# Edits to a nanobody against a peroxiredoxin

Target: thioredoxin-dependent peroxiredoxin from Tremellomycetes, possibly one domain of it: MTHPLIGKPAPQLELPSVPDGGPYKLPIGEKPIALFFFPKAGSKGCTMEACSFRDAQNENVTFKRHPGLTVVGISSDSTEKQQIFADQHSLPYPLISDVDSKAREAYQVDKAFLGLSQGRSTFFIDSKGTIKGVCDKMLDYSAHVKFVEKMLIEIE

Starting binder, a nanobody, numbered sequentially along the chain: QVQLVESGGGSVQAGGSLRLSCAASGQTSSIAFMGWFRQAPGKEREGVAALLRIDGATYYADSVKGRFTVSLDNAKNTVYLQMNSLKPEDTALYYCAAVDVSSDDPTSEKQLPYWGQGTQVTVSA

Structure prediction before any mutation:
């Protein structure tokens, strides 16, 4: 059940993003990263997850003790759909557009429910570029922010 | 503890329709996912259609899109599969499965912990 990339170097990504519109390169090896893969921009569950990360950055005591943490969302949606999603919910972090599933393949984010759904996974990458943990909860949207909170405490 | 009971299977000629039902009982308030899966002889079990309770999202295998419709009656804790334009390749044992949101078990969602006994669907040419 352990994700095969835990303890391994995080795969580098340079893919289209919003709000910048151009390629976004993950700051691997510089700062801690919470990279969260979500199935579909605009769905209620993805909205709840994305907004919980936004709210945690502003209000969660543990996140606030780690202002260097970089939060990045990623889905297979186009940059156009992702920009609408980010604007509608005032998301303060970048969203990466993985239309060809290159990032999902590199991070081995498997489909859920015997292939019926894209997976929902959050990776915590430490400042040295090592994946320290993965949260694969499909149905508990708040578990992903709680997972990142736990990872931040562990690096203190 | 959740129990699932399927019904509505049977034999039908190609082009026909069937409606499957799956009634959930027990600790149903925590069910977040209910779905239909099938297994033909000599093949691996595959996902057919599913529904998430939290946002009403529906999922369909490509082979059934436009022909099958999944729906949920929350008051009865019953998921339905309306199967139209049936083809011989739809012949299989159809299973209902469910996932609850467990506060402490991160692996429960991947394993599909609750399954019914299955109901046979046979589509003749």
């Amino acid at each position: 059940m352990t994700h095969p990339l835990i303890g391994k170097p995080a795969p580098q990504l340079e893919l289209p993003s919003v709000p910048d519109g151009g390629p976004y390169k993950l700051p691997i090896g510089e700062k801690p990263i919470a990279l969260f893969f979500f199935p579909k921009a605009g769905s209620k569950g993805c909205t709840m997850e994305a907004c919980s990360f936004r709210d945690a950055q502003n209000e969660n005591v543990t996140f606030k003790r780690h202002p260097g943490l970089t939060v990045v969302g990623i889905s297979s949606d186009s940059t156009e759909k992702q920009q609408i999603f980010a604007d509608q919910h005032s998301l303060p972090y970048p969203l990466i557009s993985d239309v060809d599933s290159k990032a999902r393949e590199a991070y081995q984010v498997d489909k859920a429910f015997l292939g019926l759904s894209q997976g929902r996974s959050t990776f915590f990458i430490d400042s040295k570029g090592t994946i320290k943990g993965v949260c694969d909860k499909m149905l508990d949207y708040s578990a992903h922010v709680k997972f990142v909170e736990k990872m931040l405490i562990e690096i203190e | 503890q959740v129990q699932l009971v399927e019904s509505g299977g049977g034999s039908v000629q190609a082009g026909g329709s069937l409606r499957l039902s799956c009634a959930a009982s027990g600790q149903t308030s925590s069910i977040a996912f209910m779905g239909w899966f099938r297994q033909a002889p000599g093949k691996e079990r595959e996902g057919v259609a599913a529904l998430l309770r939290i946002d009403g999202a529906t999922y369909y295998a490509d082979s059934v899109k436009g022909r099958f419709t999944v729906s949920l009656d929350n008051a009865k804790n019953t998921v339905y599969l309306q199967m139209n334009s049936l083809k011989p390749e739809d012949t299989a044992l159809y299973y209902c499965a469910a996932v609850d949101v467990s506060s402490d078990d991160p692996t429960s969602e991947k394993q599909l912990p609750y399954w019914g006994q299955g109901t046979q669907v046979t589509v003749s040419a």

Every structure and every effect on binding given here is a structure model's reasonable guess, not a laboratory measurement.

## p.Ile54Leu, p.Asp100Thr, p.Asp105Ser and p.Pro106Leu

Rate p.Ile54Leu in CDR2 with p.Asp100Thr, p.Asp105Ser and p.Pro106Leu in CDR3 as a modification to the starting binder's binding.

Prediction: Beneficial, most likely; all four edits enter the baseline. Pro106 only grazes the target's Lys137, whereas Leu106 rests against its Ala112, Gly119, Asp136 and Met138. Residue 105 gives up a backbone hydrogen bond to Lys137, but the binder's Asp104 picks one up. Leu54 keeps the target's Tyr141 and loses Met48; residue 100 has no steady contact either way. The likeliest reason is the extra nonpolar surface Leu106 covers, though the edits are not separated.

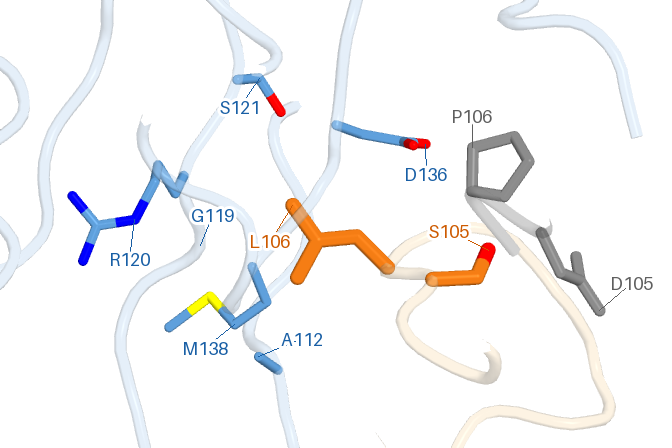
p.Pro106Leu and p.Asp105Ser near target residues Ala112, Asp136 and Met138, with old side chains gray, new ones orange and the target blue. Each close-up shows one of several predicted models, with close polar atoms joined by dashes; some don't hold up in repeat predictions, and the text doesn't count them.

## p.Ser105Tyr, p.Leu106Val and p.Leu112Phe

Would p.Ser105Tyr, p.Leu106Val and p.Leu112Phe, all in CDR3, be considered an affinity-maturing change to the new baseline?

Prediction: No, the trio erodes affinity, and the baseline stands. Tyr105 gains contact with the target's Asp136. Val106 gains Phe113, including a backbone-to-backbone hydrogen bond, but leaves Ala112, Gly119, Asp136 and Met138. Phe112 keeps Phe113 and loses Leu114. The binder's Asp104 also drops its hydrogen bonds to Lys137 and Met138. Valine, being smaller than leucine, probably covers too little here.

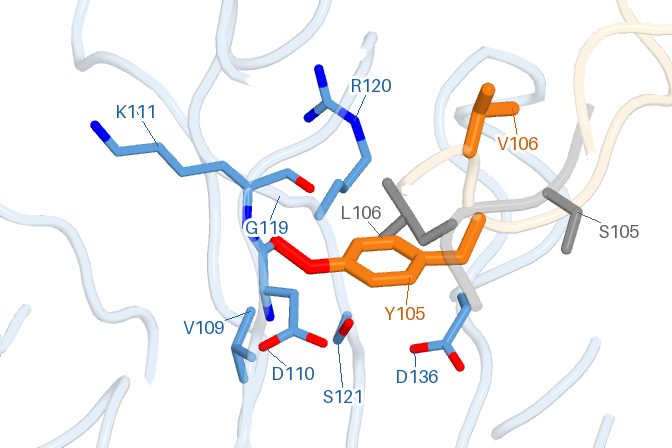
p.Leu106Val and p.Ser105Tyr beside target residues Asp110, Lys111, Gly119 and Asp136.

## p.Ala32Ser, p.Asp55Ile, p.Tyr59Trp and p.Leu106Pro

Suppose p.Ala32Ser in CDR1, p.Asp55Ile and p.Tyr59Trp in CDR2, and p.Leu106Pro in CDR3 were introduced into the baseline. What would happen to its binding?

Prediction: It would probably weaken badly, so none of the four is kept. Pro106 touches only Lys137, lightly, and abandons the four target residues Leu106 reaches. Ile55 still lies against the target's Lys44 and adds Tyr141, while Trp59 adds Phe113 to Leu116 and Ser117. Ser32 changes little. Those gains do not rescue the design; losing Leu106's nonpolar contacts and Asp55's negative charge beside Lys44 plausibly both hurt.

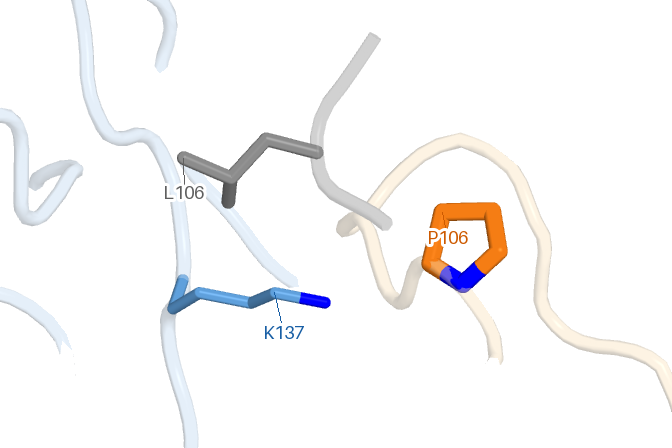
p.Leu106Pro near target residue Lys137, with the old binder laid onto the new pose.

## p.Val101Ala and p.Asp104Gly

What do p.Val101Ala and p.Asp104Gly, both in CDR3, do to the baseline's binding?

Prediction: They strengthen binding, and both join the baseline. Asp104 makes many contacts with the target, from Lys137 to Asp140, and Gly104 replaces them with one backbone-to-backbone hydrogen bond to Met138. Residue 101 has no steady contact before or after. Elsewhere, Asp55 now hydrogen-bonds to Lys44's backbone and Leu106 pairs backbone to backbone with Phe113. One possible reason is that removing the acid relieves repulsion from the target's nearby Asp140.

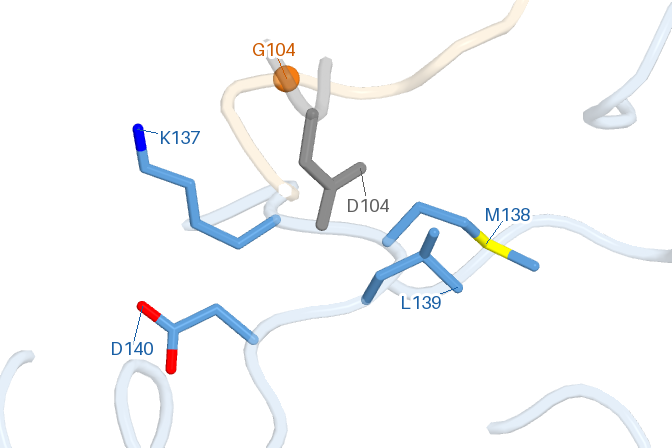
p.Asp104Gly near target residues Lys137, Met138, Leu139 and Asp140.

## p.Tyr59Trp, p.Ser103Gly and p.Glu109Leu

Rate p.Tyr59Trp in CDR2 with p.Ser103Gly and p.Glu109Leu in CDR3 as a modification to the baseline's binding.

Prediction: Harmful, most likely, and the baseline is unchanged. Trp59 keeps the target's Leu116 and Ser117, adds Phe113 and gains a hydrogen bond to Ser117. Leu109 reaches Phe113 and Met138, where Glu109 only brushes Leu114. Against this, residue 103 loses its backbone hydrogen bond to Lys137, and the binder's Gly47 loses one to Leu114. These lost bonds may outweigh the new contacts, but the contacts alone do not settle it.

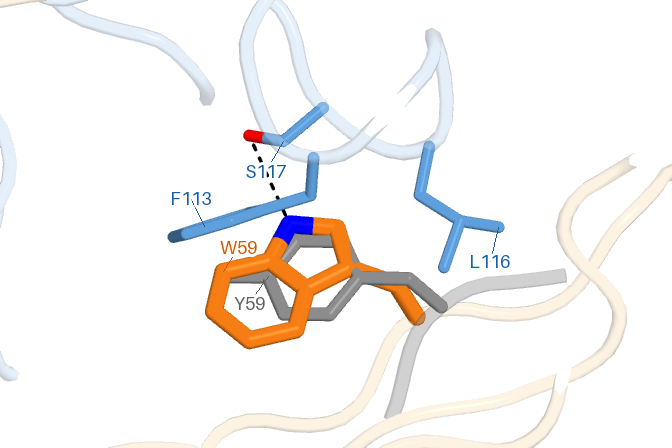
p.Tyr59Trp beside target residues Phe113, Leu116 and Ser117.

## p.Val99Ala, p.Thr107Ser and p.Leu112Ile

Would p.Val99Ala, p.Thr107Ser and p.Leu112Ile, all in CDR3, be considered an affinity-maturing change?

Prediction: Yes, together they mature affinity, and the baseline takes all three. Directly, they loosen contacts: Ala99 loses a light touch on the target's Leu139, Ser107 sits less firmly by Asp110, and Ile112 less firmly by Leu114. Yet Ser102 gains a backbone hydrogen bond to Lys137, and Ser105 a backbone-to-backbone one with Asp136. Perhaps the smaller side chains at 99 and 107 let the loop settle closer.

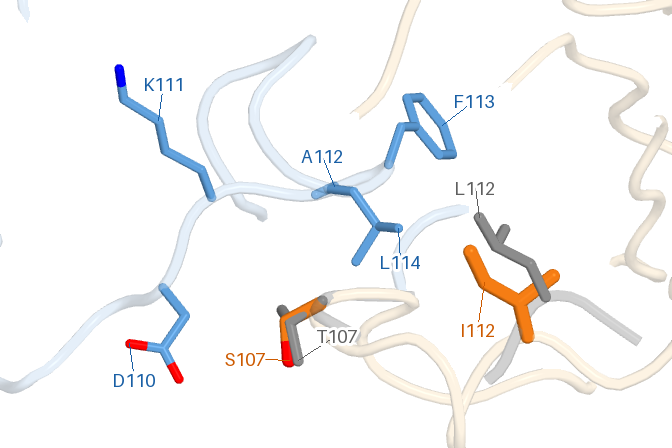
p.Thr107Ser and p.Leu112Ile near target residues Asp110, Lys111, Phe113 and Leu114.

## p.Leu54Glu, p.Ser105His and p.Gln111Met

Suppose p.Leu54Glu in CDR2 and p.Ser105His and p.Gln111Met in CDR3 were introduced into the baseline. What would happen to its binding?

Prediction: It would probably weaken, and the baseline stays put. His105 gains a great deal, including hydrogen bonds to the target's Ser121 and to the backbones of Asp110 and Arg120, but gives up its backbone pairing with Asp136. Glu54 loses Lys44 and Tyr141 altogether, and Met111 loses a faint touch on Met1. Gly104 also loses its bond to Met138. A likely cost is the nonpolar contact Leu54 makes with Tyr141, which a charged side chain replaces poorly.

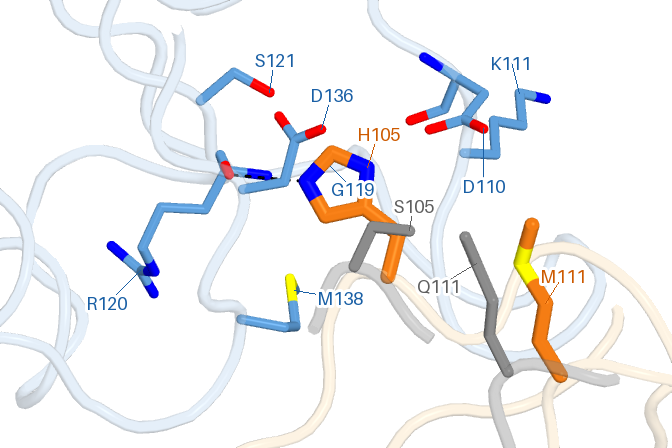
p.Ser105His and p.Gln111Met near target residues Asp110, Arg120, Ser121 and Asp136.

## p.Phe33Asp, p.Leu54Pro and p.Ser107Asp

What do p.Phe33Asp in CDR1, p.Leu54Pro in CDR2 and p.Ser107Asp in CDR3 do to binding?

Prediction: They weaken binding severely, and the baseline is retained. The model cannot place this variant reliably on the target, so its new contacts are unknown. In the baseline, Phe33 lies against the target's Phe113, Leu54 covers Lys44 and Tyr141, and Ser107 lightly touches Asp110 and its neighbors. Asp33 would set a charge against nonpolar Phe113, and Asp107 a second acid near Asp110; either could contribute.

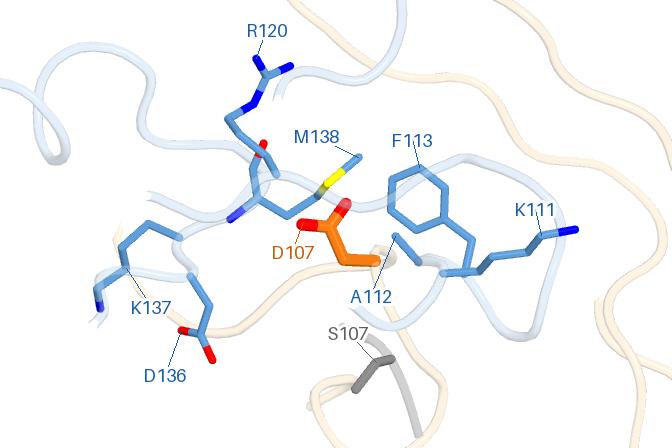
p.Ser107Asp near target residues Lys111, Phe113, Asp136 and Met138, with the variant laid onto the earlier design's pose.

## p.Phe33Ala, p.Leu52Ile and p.Tyr59His

Rate p.Phe33Ala in CDR1 with p.Leu52Ile and p.Tyr59His in CDR2 as a modification to the baseline's binding.

Prediction: Beneficial, most likely, and all three are carried forward. Ala33 still meets the target's Phe113 and adds Leu139. Ile52 does the same, and His59 keeps Leu116 and Ser117. The binder's Ala50 now reaches Phe113, and Ala101 reaches Asp140. Replacing bulky Phe33 with alanine may make room for its neighbors around Phe113, though the three edits are not tested apart.

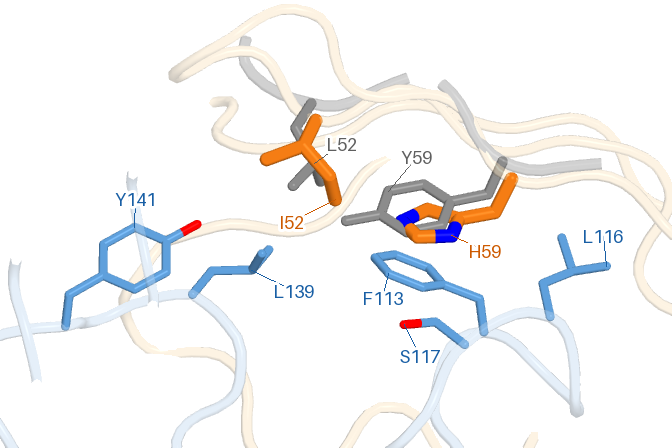
p.Leu52Ile and p.Tyr59His near target residues Phe113, Leu116, Ser117 and Leu139.

## p.Thr100Leu, p.Ser105Gly and p.Ile112Val

Would p.Thr100Leu, p.Ser105Gly and p.Ile112Val, all in CDR3, be considered an affinity-maturing change?

Prediction: No, the set erodes affinity, and the baseline holds. Gly105 keeps the backbone pairing with the target's Asp136 but loses its side-chain contact there. Val112 meets Leu114 more lightly than Ile112 does, and Leu100 touches Leu139 no better than Thr100. Ala101 also drifts off Asp140. The smaller residues at 105 and 112 probably leave less surface in contact.

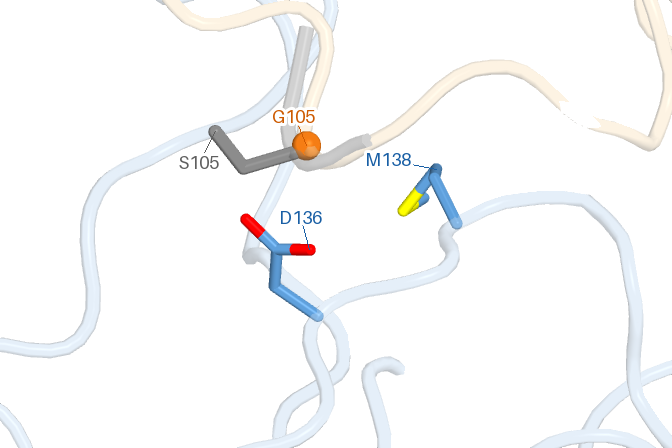
p.Ser105Gly near target residues Asp136 and Met138.

## p.Gly104Val, p.Ser107Lys and p.Ser108Trp

Suppose p.Gly104Val, p.Ser107Lys and p.Ser108Trp, all in CDR3, were introduced into the baseline. What would happen to its binding?

Prediction: It would probably weaken sharply, and all three are dropped. Lys107 forms a salt bridge with the target's Asp110. Val104, however, trades the backbone bond to Met138 for side-chain contact with Asp136 and Lys137, and Ser105 loses its side-chain contact with Asp136. Trp108 still only skims Leu114. The bulk added at 104 may disturb the backbone fit, a cost the new salt bridge does not cover.

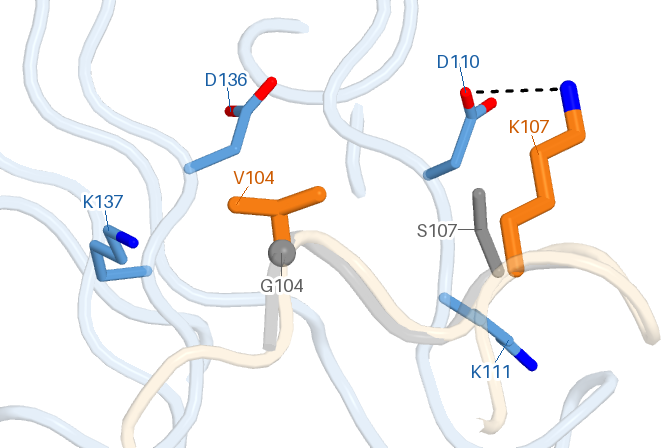
p.Ser107Lys and p.Gly104Val near target residues Asp110, Lys111, Asp136 and Lys137.

## p.Ala32Met, p.Leu54Glu and p.Ser108His

What do p.Ala32Met in CDR1, p.Leu54Glu in CDR2 and p.Ser108His in CDR3 do to binding?

Prediction: They weaken binding, and the baseline remains. Glu54 forms a salt bridge with the target's Lys44 but loses Met48 and Tyr141. Met32 keeps Leu139, while Ile52 loses it. His108 adds only slight touches on Met1 and Asp110. The new charge pairing probably does not repay the nonpolar contact lost at position 54.

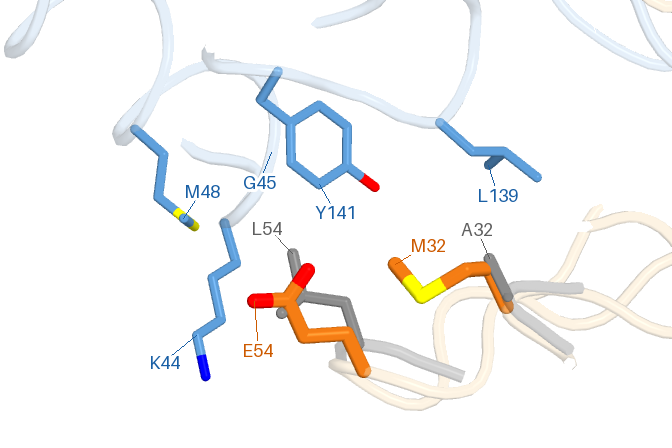
p.Leu54Glu and p.Ala32Met near target residues Lys44, Met48, Leu139 and Tyr141.

## p.Asp55Asn, p.Leu106Val and p.Ser107Ala

Rate p.Asp55Asn in CDR2 with p.Leu106Val and p.Ser107Ala in CDR3 as a modification to the baseline's binding.

Prediction: Harmful, most likely, and by a wide margin; the baseline is kept. The model gives no trustworthy placement, so only the starting contacts can be read. Asp55 hydrogen-bonds to the backbone of the target's Lys44, Leu106 covers Phe113, Met138 and Leu139, and Ser107 lies by Asp110. Asparagine lacks the negative charge that suits Lys44, and valine is smaller than leucine; which matters more is unresolved.

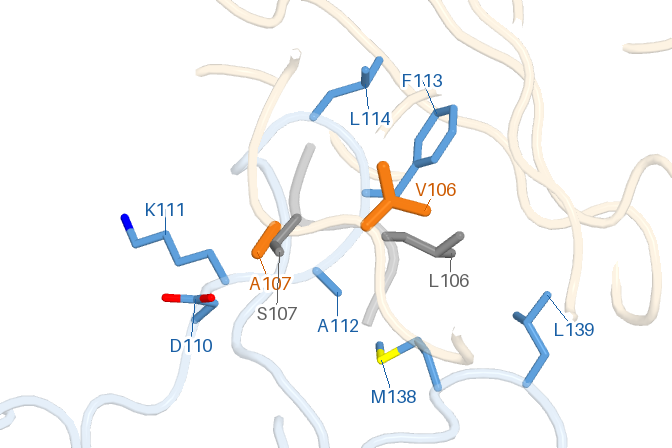
p.Leu106Val and p.Ser107Ala near target residues Asp110, Phe113, Leu114 and Met138.

## p.Thr100Ile, p.Ala101Val and p.Ile112Tyr

Would p.Thr100Ile, p.Ala101Val and p.Ile112Tyr, all in CDR3, be considered an affinity-maturing change?

Prediction: No, they erode affinity, and the baseline is unaltered. Tyr112 keeps the target's Leu114 and adds Phe113, Val101 stays against Asp140, and Ile100 still touches Leu139 lightly. The binder's Phe37 loses Phe113 while His59 gains it. The contacts do not clearly explain the decline.

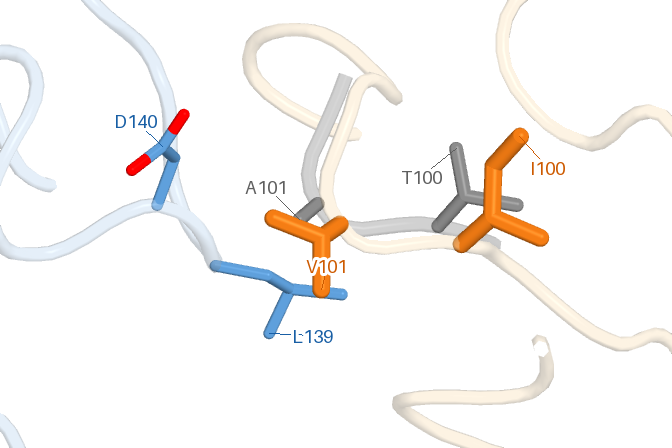
p.Ala101Val and p.Thr100Ile near target residues Leu139 and Asp140.

## p.Leu54Trp and p.Ser102Trp

Suppose p.Leu54Trp in CDR2 and p.Ser102Trp in CDR3 were introduced into the baseline. What would happen to its binding?

Prediction: It would probably weaken, so neither edit is adopted. Trp54 meets the same target residues as Leu54: Lys44, Met48 and Tyr141. Trp102 keeps the backbone hydrogen bond to Lys137. Nearby, Ala101 loses Asp140 and Ser107 loses Asp110. Two large aromatic rings may crowd the interface without adding contacts of their own.

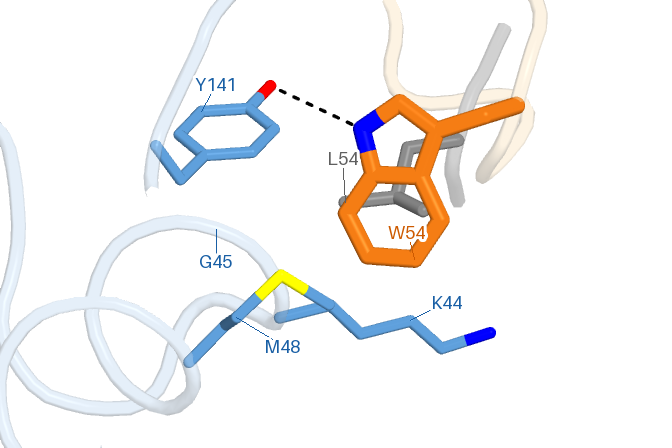
p.Leu54Trp near target residues Lys44, Gly45, Met48 and Tyr141.

## p.Ile52Ala and p.Lys110Asp

What do p.Ile52Ala in CDR2 and p.Lys110Asp in CDR3 do to binding?

Prediction: They weaken binding, and the baseline stays. Ala52 loses both the target's Phe113 and Leu139, and Leu54 loses Lys44. Residue 110 has no steady contact before or after. The shortened side chain at 52 is the likelier cause, though the charge reversal at 110 is not ruled out.

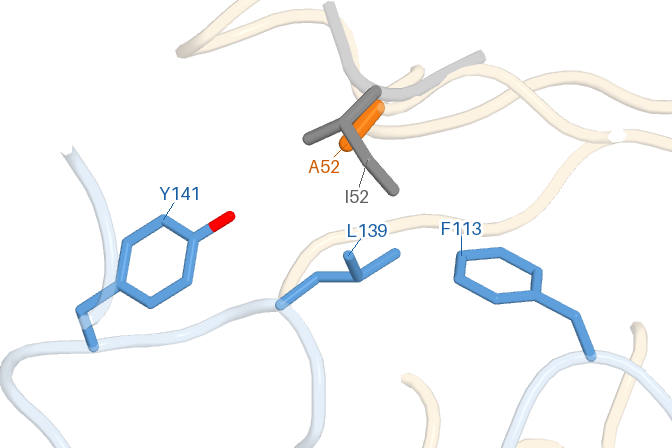
p.Ile52Ala near target residues Phe113, Leu139 and Tyr141.

## The final design

Which design comes out best? The baseline after p.Phe33Ala, p.Leu52Ile and p.Tyr59His, which is predicted to bind far better than the starting binder.

Final design: QVQLVESGGGSVQAGGSLRLSCAASGQTSSIAAMGWFRQAPGKEREGVAALIRLDGATHYADSVKGRFTVSLDNAKNTVYLQMNSLKPEDTALYYCAAATASSGSLSSEKQIPYWGQGTQVTVSA

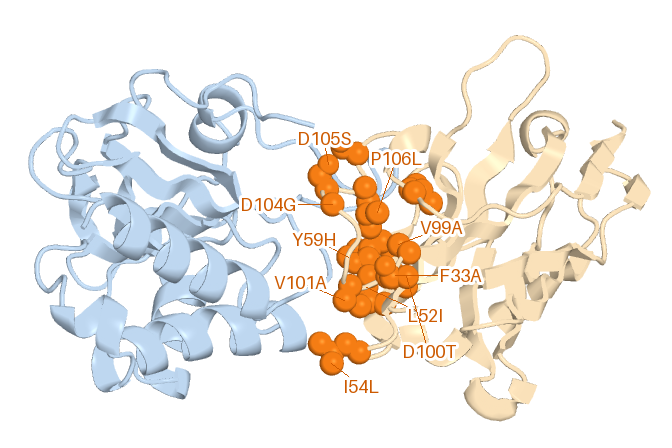
The whole final complex, with the target pale blue, the binder pale orange and the side chains that differ from the start as orange spheres.

## What this target wants from a binder

Which positions carry the interface, and what suits them? The predictions favor mid-sized nonpolar side chains facing the target's nonpolar patches: Leu106 over proline or valine, Ile52 over alanine, and Leu54 over glutamate, proline or tryptophan. Ile112, by Leu114, fares better than the phenylalanine, valine or tyrosine tried there. Asp55 suits Lys44, and both its replacements sit in variants that fall far behind.

Where does small work best? Ala33 and Ala101 fit close to the target, and Gly104 and Ser105 pair with it through their backbones. Ser107 beside Asp110 outlasts aspartate, lysine and alanine.

What is best avoided? Bulk at 104, charge at 33 or 54, and trading nonpolar cover for a lone salt bridge. Extra contacts are no guarantee either, as His105 and Trp59 show. Nearly all these edits are tested in groups, so each preference is a lead, not a proven rule.